# Side-chain replacements in a nanobody against a Cupin 2 conserved barrel domain protein

The target, Cupin 2 conserved barrel domain protein: MFYKGEDEGYRQPLAGISQKTLVYGKESLLTEFRLSRGSHLPQHSHPQEQTGYMVSGRMLLSIGSEEFEAERGDSWCIPGGVEHGALILEDSVAVEIFSPIRTDYIP

The starting nanobody, numbered sequentially along its chain: EVQLLESGGGEVQPGGSLRLSCAASGFTISNYIMSWYRQAPGKQREWVSTILKGGKTYYAESVKGRFTISRDNAKNTLYLQMSSLRAEDTAVYYCAAINLTAGVDDPTEYWGQGTLVTVKP

Predicted complex (target, then binder):
């Protein structure tokens, strides 16, 4: 199934964090995050594995006890069950894939 | 009591240098991500530089090659060495301590009061 990019359909699970499920299938779900500078994602975990790619901007990632600076072109893998969080340094856009699908992200 | 106290701001000519200091009390800076931010009049606060717990450093594009972040854990002090200063570097500079590590904690952010840097002819 193919979908055009649109500015509608985003939800805001946290202040400064906009999220939209772009597409999903049986095994994976692709989501986009629009992240405002200064926003903070507290550490959390989920059973799904999460892979991501930084489309634009800059943030600090925590993955377990490690910390990384992510900018355009960088990618990450967060295994299922691993605590992770972020501090948004500059307005950012990231895409992330969850597998198995996050049913709470299905529109 | 937890405090971050910036110092070293002042007036400087274009092309000049300043070193900012941020003395921490009430906590140990080596346990935190330490950052500098700045806010020019009428603008949003913007990120300048970060030093991670392990010592790795990152810089906003506008300051790369001109500013150097460092810390002295024995003195519990964060530094920003600024060189080749330009008019657009005029701002109040803030020190921040941020905890992003694992656990159920909300990251604890501590902020200083700021120190003014003015780049003048």
């Amino acid at each position: 199934m193919f979908y055009k990019g649109e500015d509608e359909g985003y939800r805001q699970p946290l202040a400064g964090i906009s999220q939209k499920t772009l597409v999903y299938g049986k095994e994976s779900l692709l989501t986009e995050f629009r992240l405002s500078r200064g926003s903070h994602l507290p550490q959390h975990s989920h059973p799904q594995e999460q892979t991501g790619y930084m489309v634009s901007g800059r943030m600090l990632l925590s993955i377990g006890s490690e910390e990384f600076e992510a900018e355009r072109g960088d990618s990450w893998c967060i295994p299922g069950g691993v605590e992770h969080g972020a501090l948004i340094l500059e307005d950012s856009v990231a895409v992330e894939i969850f597998s198995p699908i996050r049913t709470d992200y299905i529109p | 009591e937890v405090q971050l106290l910036e110092s070293g701001g002042g007036e400087v000519q274009p092309g000049g240098s300043l070193r900012l200091s941020c003395a921490a009390s009430g906590f140990t800076i080596s346990n935190y991500i330490m950052s500098w931010y700045r806010q020019a009049p009428g603008k949003q606060r913007e990120w300048v530089s970060t030093i991670l717990k392990g010592g790795k450093t990152y810089y906003a594009e506008s300051v790369k090659g001109r500013f150097t972040i460092s810390r002295d854990n024995a003195k519990n002090t964060l530094y920003l060495q600024m060189s080749s200063l330009r008019a657009e570097d005029t701002a109040v500079y803030y020190c921040a301590a941020i905890n992003l590590t694992a656990g159920v904690d909300d990251p604890t952010e501590y902020w200083g009061q700021g120190t003014l840097v003015t780049v003048k002819p």

All structures and binding outcomes here are computed predictions, not measurements.

## Y58V/D106E

Is Y58V/D106E harmful or helpful?

Result: Helpful, by prediction, and this variant becomes the baseline. In the binder's CDR2 loop, Val58 packs against target Glu69 as the much larger tyrosine does. Position 106, in CDR3, has no lasting target contact with either acidic side chain, so the contacts leave the gain unexplained.

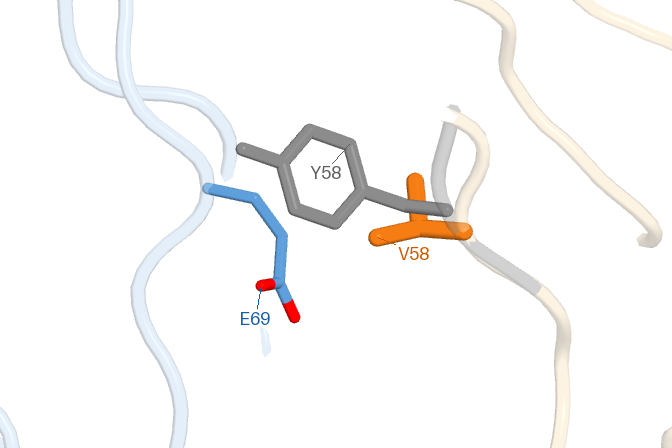
Y58V beside target Glu69, with the old side chain gray, the new one orange and the target residue blue. Dashes in these pictures mark polar contacts in a single prediction; only those that persist from model to model count as bonds in the text.

## V58R/A102L

What's the likely effect of V58R/A102L?

Result: A large predicted loss in binding, so the baseline stays. Binder Val58 rests on target Glu69 and CDR3's Ala102 grazes target Gln43, but the variant cannot be placed reliably. Although arginine could pair with Glu69, the target's own Arg58 may repel it.

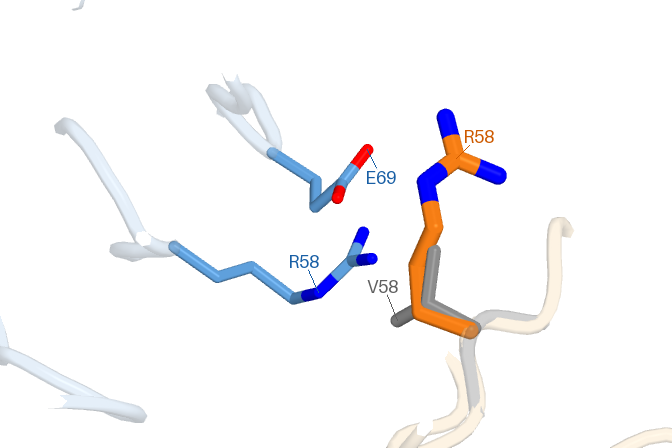
V58R overlaid on the baseline pose, near target Arg58 and Glu69.

## L52F/L100V

What does L52F/L100V do to binding?

Result: It greatly weakens predicted binding and is dropped. In the baseline, CDR2's Leu52 brushes target Leu60, Glu67 and Glu69, while CDR3's Leu100 packs against target Leu60, Ser62 and Leu87. No dependable complex emerges for the variant. Valine may be too short for that largely nonpolar patch, or phenylalanine too bulky at its edge.

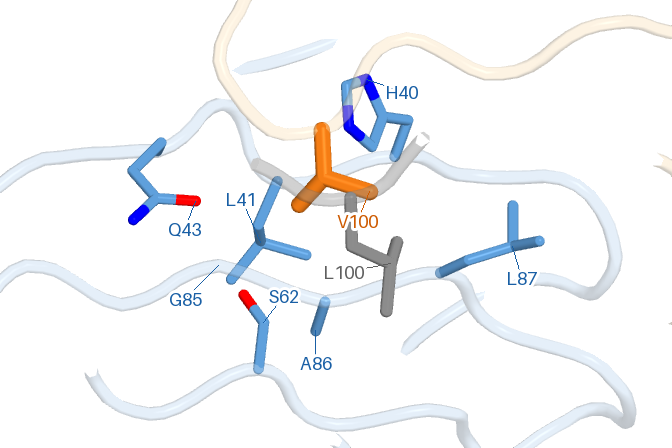
L100V among target residues including Ser62, Ala86 and Leu87.

## I33T/V58Y/T101L

Is the I33T/V58Y/T101L variant expected to keep, gain or lose binding?

Result: It is expected to lose some, and is set aside. At CDR1 position 33, threonine only skims target Leu60 and Glu67, where isoleucine packs. Binder Tyr58 adds contact with target Leu60, and CDR3's Leu101 with target Ser65. Elsewhere, binder Lys53 loses its salt bridge to target Glu67 and framework Trp47 leaves target Glu90, which may outweigh the additions.

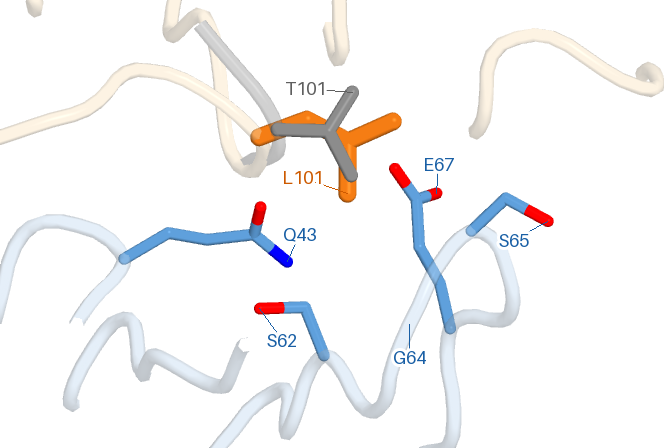
T101L near target Gln43, Ser65 and Glu67.

## Y59R/A102F

Does Y59R/A102F help or harm?

Result: It harms predicted binding severely, and the baseline holds. CDR2's Tyr59 and CDR3's Ala102 make only glancing contact with target Arg58 and Gln43, respectively, yet the variant has no convincing bound position. Bringing another positive charge toward target Arg58 is one possible cause, and the added ring is another.

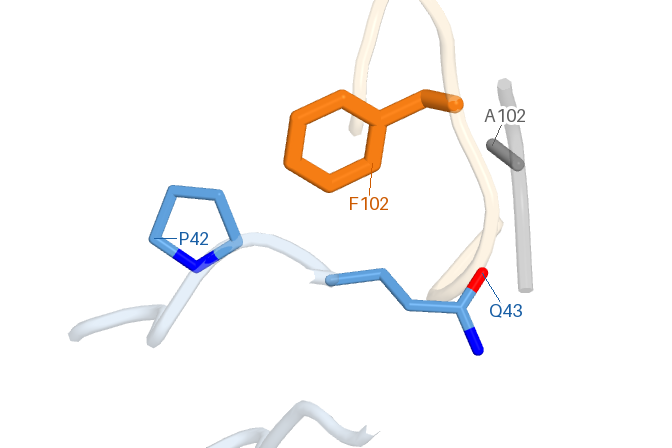
A102F beside target Pro42 and Gln43.

## K53Q/V58L

What effect is K53Q/V58L likely to have?

Result: A steep fall in predicted binding, so neither replacement is kept. Neutral glutamine cannot reproduce the salt bridge from CDR2's Lys53 to target Glu67, and leucine may fit against target Glu69 less well than valine. Both ideas are inferences, since the variant's placement is uncertain.

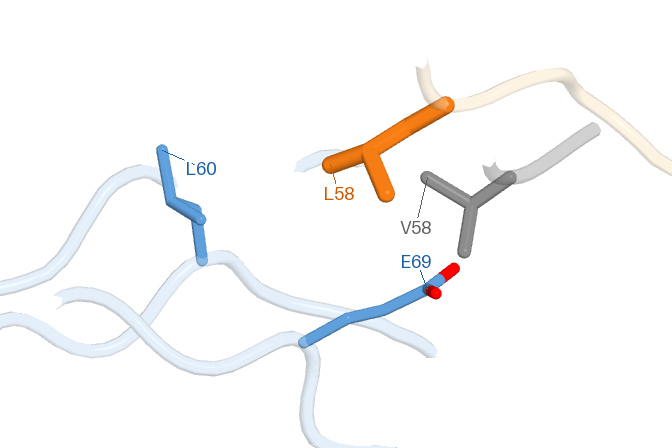
V58L beside target Leu60 and Glu69.

## I33A/I98M/T108L

How does I33A/I98M/T108L change binding?

Result: Modelled binding weakens sharply, and the variant is discarded. It alters the packing of binder Ile33 on target Leu60 and Glu67, and of CDR3's Ile98 and Thr108 on target Leu87 and His40, respectively. No reliable complex results. Each replacement removes a stiff, beta-branched side chain, but none can be blamed alone.

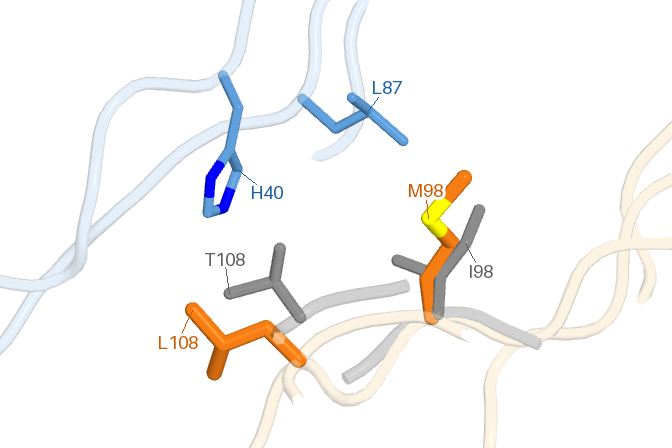
T108L and I98M overlaid on the baseline pose, with target His40 and Leu87.

## L52H/I98T

Should we expect L52H/I98T to keep, gain or lose binding?

Result: A heavy loss is expected, leaving the baseline unchanged. Binder Leu52 lies lightly against target Leu60, Glu67 and Glu69, and binder Ile98 meets target Leu87. The variant finds no clear seat, perhaps because its more polar side chains are poor partners for the target's leucines.

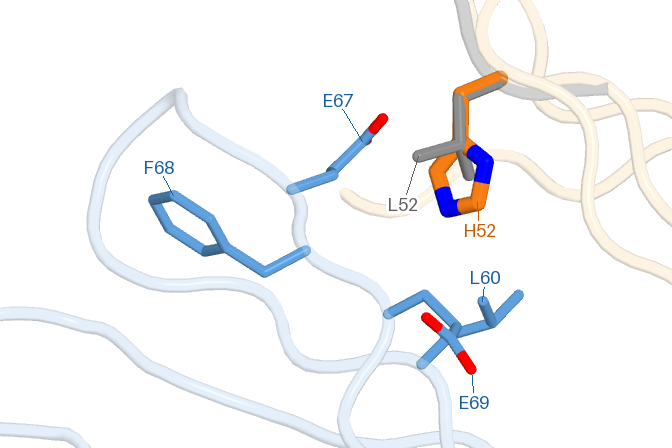
L52H overlaid on the baseline pose, near target Leu60, Glu67 and Glu69.

## K53R/A102Y/T108Q

Is K53R/A102Y/T108Q harmful or helpful?

Result: Harmful, by prediction, and it is not adopted. Binder Arg53 keeps the salt bridge to target Glu67 and adds a hydrogen bond to the backbone of target Ser65. The backbones of binder Tyr102 and Leu100 bond to target Gln43. However, binder Gln108 lets go of target His40, and Leu100 leaves target Leu60. The new hydrogen bonds seemingly do not repay the lost packing.

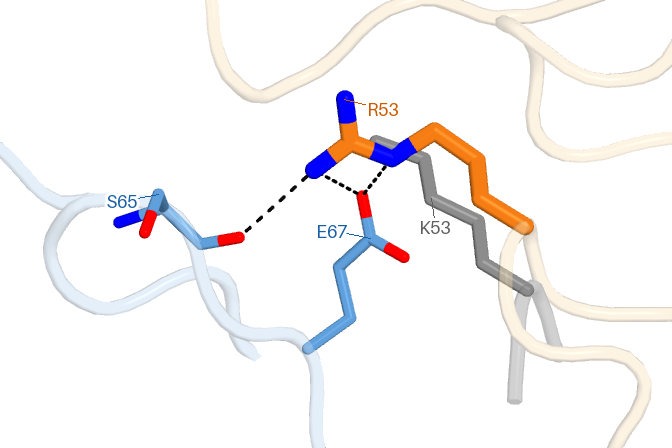
K53R beside target Ser65 and Glu67.

## V58K/L100M

What's the likely effect of V58K/L100M?

Result: A large drop in computed binding, so the baseline remains. Binder Val58 sits on target Glu69, and binder Leu100 on target Leu60, Ser62 and Leu87, whereas the variant's contacts cannot be trusted. Offering Glu69 an opposite charge appears insufficient here, and flexible methionine may fill the patch less snugly than leucine.

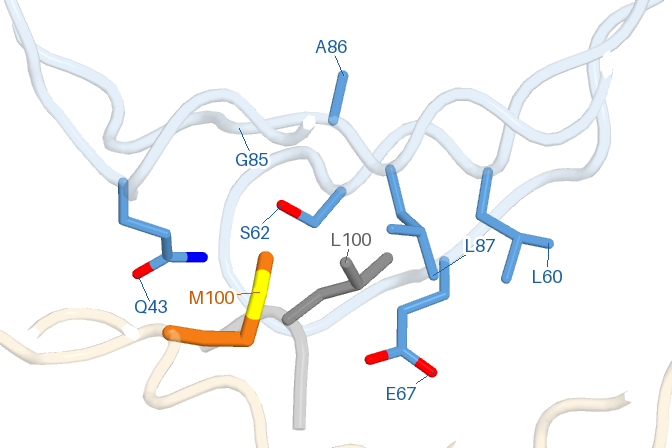
L100M among target residues including Leu60, Ser62 and Leu87.

## I33T/M34L/E109L

What does I33T/M34L/E109L do to binding?

Result: It strengthens predicted binding, and all three replacements enter the baseline. Binder Thr33 trades isoleucine's packing for a hydrogen bond to target Glu67, while neighboring position 34 stays off the target. In CDR3, Leu109 packs against target Leu87, which glutamate only grazes, giving that leucine a nonpolar partner. Backbone hydrogen bonds also form from binder Leu100 to target Ser62 and from binder Ala102 to target Gln43. Since I33T also occurs in a losing variant, its value may depend on its companions.

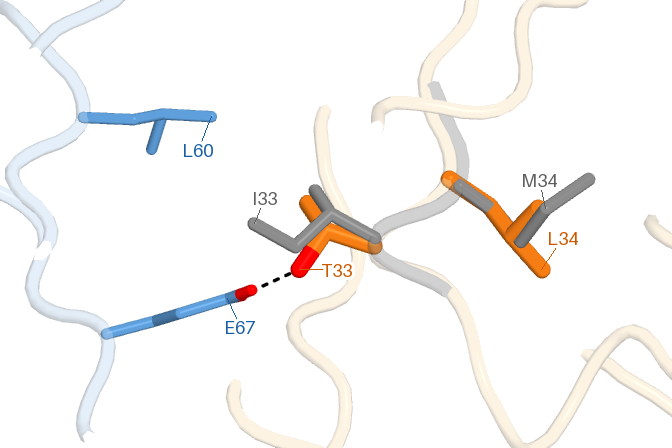
I33T and M34L, with target Leu60 and Glu67.

## T57A/T108S

Is the T57A/T108S variant expected to keep, gain or lose binding?

Result: It is expected to lose a great deal, and is dropped. Binder Ser108 keeps threonine's hydrogen bond to target His40 but not its packing, plausibly for want of the methyl group. CDR2 position 57 has no persistent target contact either way, so the contacts only partly explain so large a loss.

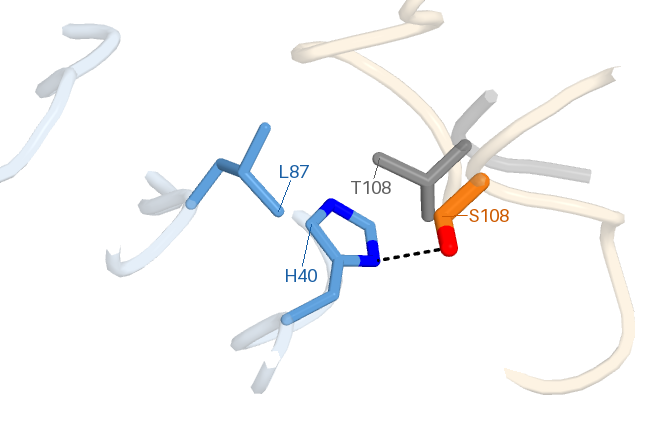
T108S beside target His40 and Leu87.

## T33H/V58Q/A102T

Does T33H/V58Q/A102T help or harm?

Result: It does great harm to modelled binding, and the baseline stands. Binder Thr33 hydrogen-bonds to target Glu67, binder Val58 leans on target Glu69, and binder Ala102 pairs backbones with target Gln43. The variant has no credible docked arrangement. All three side chains grow, so crowding is a reasonable guess.

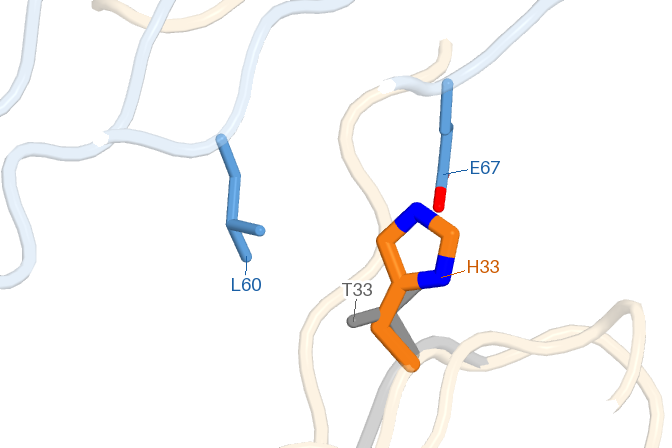
T33H overlaid on the baseline pose, near target Leu60 and Glu67.

## L100V/A102Y

What effect is L100V/A102Y likely to have?

Result: A major predicted loss, so both replacements are rejected. Binder Leu100 contacts target Leu60 and Glu67, and the backbone around it bonds to target Ser62 and Gln43. The variant cannot be positioned with confidence. Both L100V variants share this fate, while the earlier A102Y variant still docks, which casts more suspicion on valine.

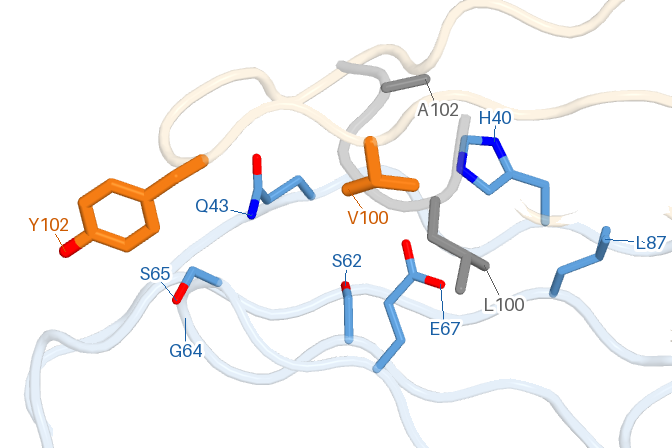
A102Y and L100V overlaid on the baseline pose, near target Gln43, Ser62 and Glu67.

## V58Y/T108S

How does V58Y/T108S change binding?

Result: Predicted binding weakens, and the baseline is retained. Binder Tyr58 reaches target Leu60 as well as Glu69, but binder Ser108 again keeps only the hydrogen bond to target His40. Target Glu67 loses its hydrogen bond from binder Thr33 and its packing with binder Lys53, and binder Thr50 leaves target Leu60. The ring may gain its contact at its neighbors' expense.

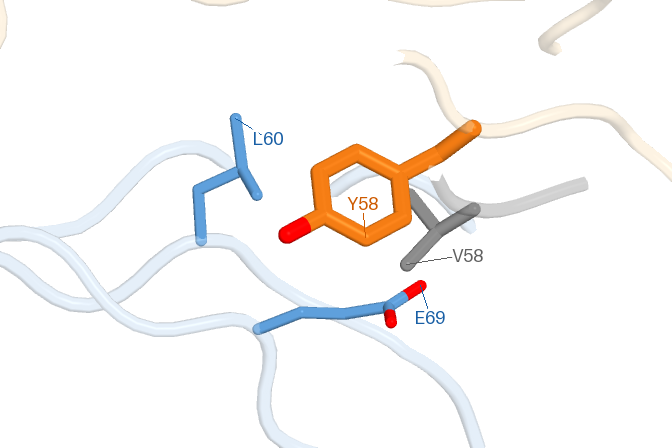
V58Y beside target Leu60 and Glu69.

## T33R/K53D

Should we expect T33R/K53D to keep, gain or lose binding?

Result: A severe loss is expected, and neither replacement is carried forward. Binder Thr33 and Lys53 both engage target Glu67, through a hydrogen bond and a salt bridge, while the variant's binding mode is unresolved. Aspartate probably repels that glutamate, and arginine may be too long for threonine's place.

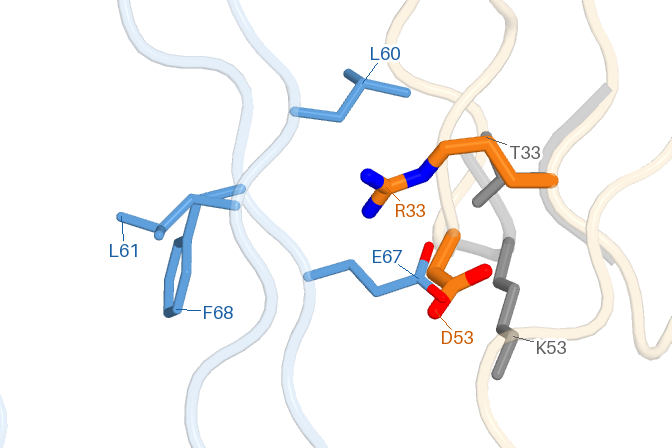
T33R and K53D overlaid on the baseline pose, near target Leu60 and Glu67.

## V58Y/V104A

Is V58Y/V104A harmful or helpful?

Result: Very harmful, by prediction, so the baseline stays. Binder Tyr58 hydrogen-bonds to target Glu69 and reaches target Arg58 and Leu89, while CDR3's Ala104 loses valine's contact with target Pro42. The nanobody shifts, forming some new contacts but breaking hydrogen bonds from its Thr33 to target Glu67 and its Gln44 to target Arg37. A better-connected tyrosine apparently need not mean a better overall fit.

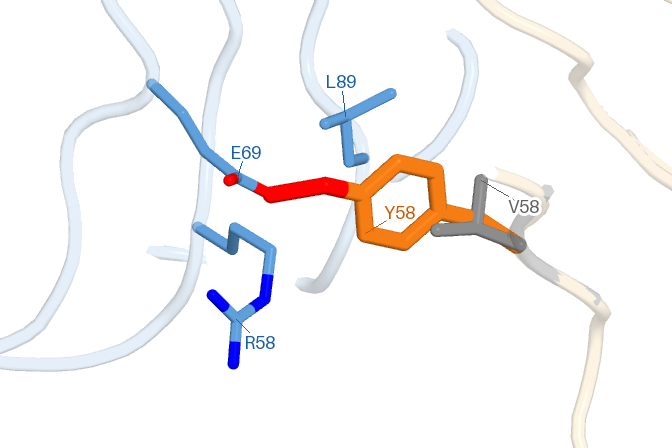
V58Y with the baseline binder overlaid on the variant's pose, near target Arg58, Glu69 and Leu89.

## T28S/T50L

What's the likely effect of T28S/T50L?

Result: A predicted gain in binding, and both replacements are kept. CDR1 position 28 has no steady contact before or after. In CDR2, Thr50 packs against target Leu60, whereas Leu50 meets target Leu89, a nonpolar pairing that may underlie the gain. Binder Thr33 and Val58 pick up target Leu60 and Arg58, respectively, and the backbone bond of binder Leu100 moves from target Ser62 to Glu67. The gain comes even though binder Lys53 loses its salt bridge.

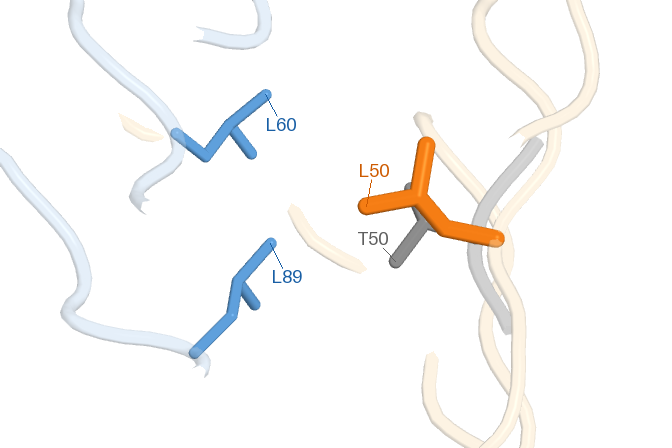
T50L beside target Leu60 and Leu89.

## T28S/I33T/M34L/T50L/Y58V/D106E/E109L together

The best design carries these replacements, has a confidently modelled interface, and is predicted to bind far better than the starting nanobody.

Its sequence: EVQLLESGGGEVQPGGSLRLSCAASGFSISNYTLSWYRQAPGKQREWVSLILKGGKTVYAESVKGRFTISRDNAKNTLYLQMSSLRAEDTAVYYCAAINLTAGVDEPTLYWGQGTLVTVKP

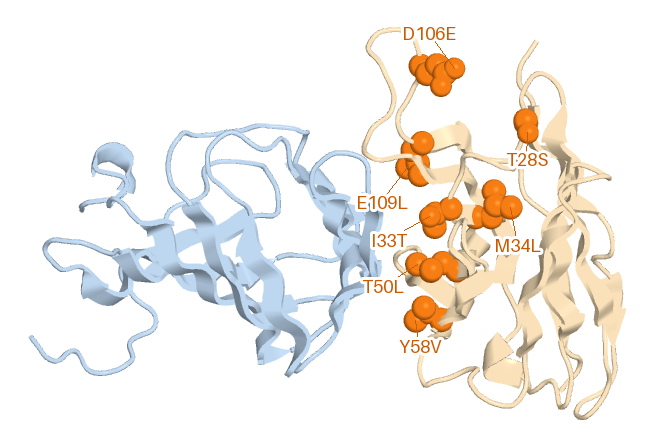
The final complex, with the target pale blue, the binder pale orange and side chains that differ from the start as orange spheres.

What does this target want from a binder?

The predictions favor nonpolar cover for the target's strand residues Leu60, Leu87 and Leu89. Binder Ile98 and Leu100 cover the first two, and binder Trp47 and Leu50 the third. They also favor compact, branched side chains nearby: binder Thr33 hydrogen-bonding to target Glu67, binder Val58 against target Arg58 and Glu69, and binder Thr108 against target His40. Polar links complete the interface, with a hydrogen bond from binder Gln44 to target Arg37 and a salt bridge from binder Lys56 to target Glu69.

The predictions disfavor variants that enlarge binder Val58 or Ala102, put a bulky residue at 33, or replace binder Leu52, Lys53, Ile98, Leu100 or Thr108, although the Lys53 salt bridge itself appears dispensable. Extra hydrogen bonds seem a poor bargain when established contacts are disturbed across the interface. Every variant combines replacements, so these preferences at individual positions remain inferences.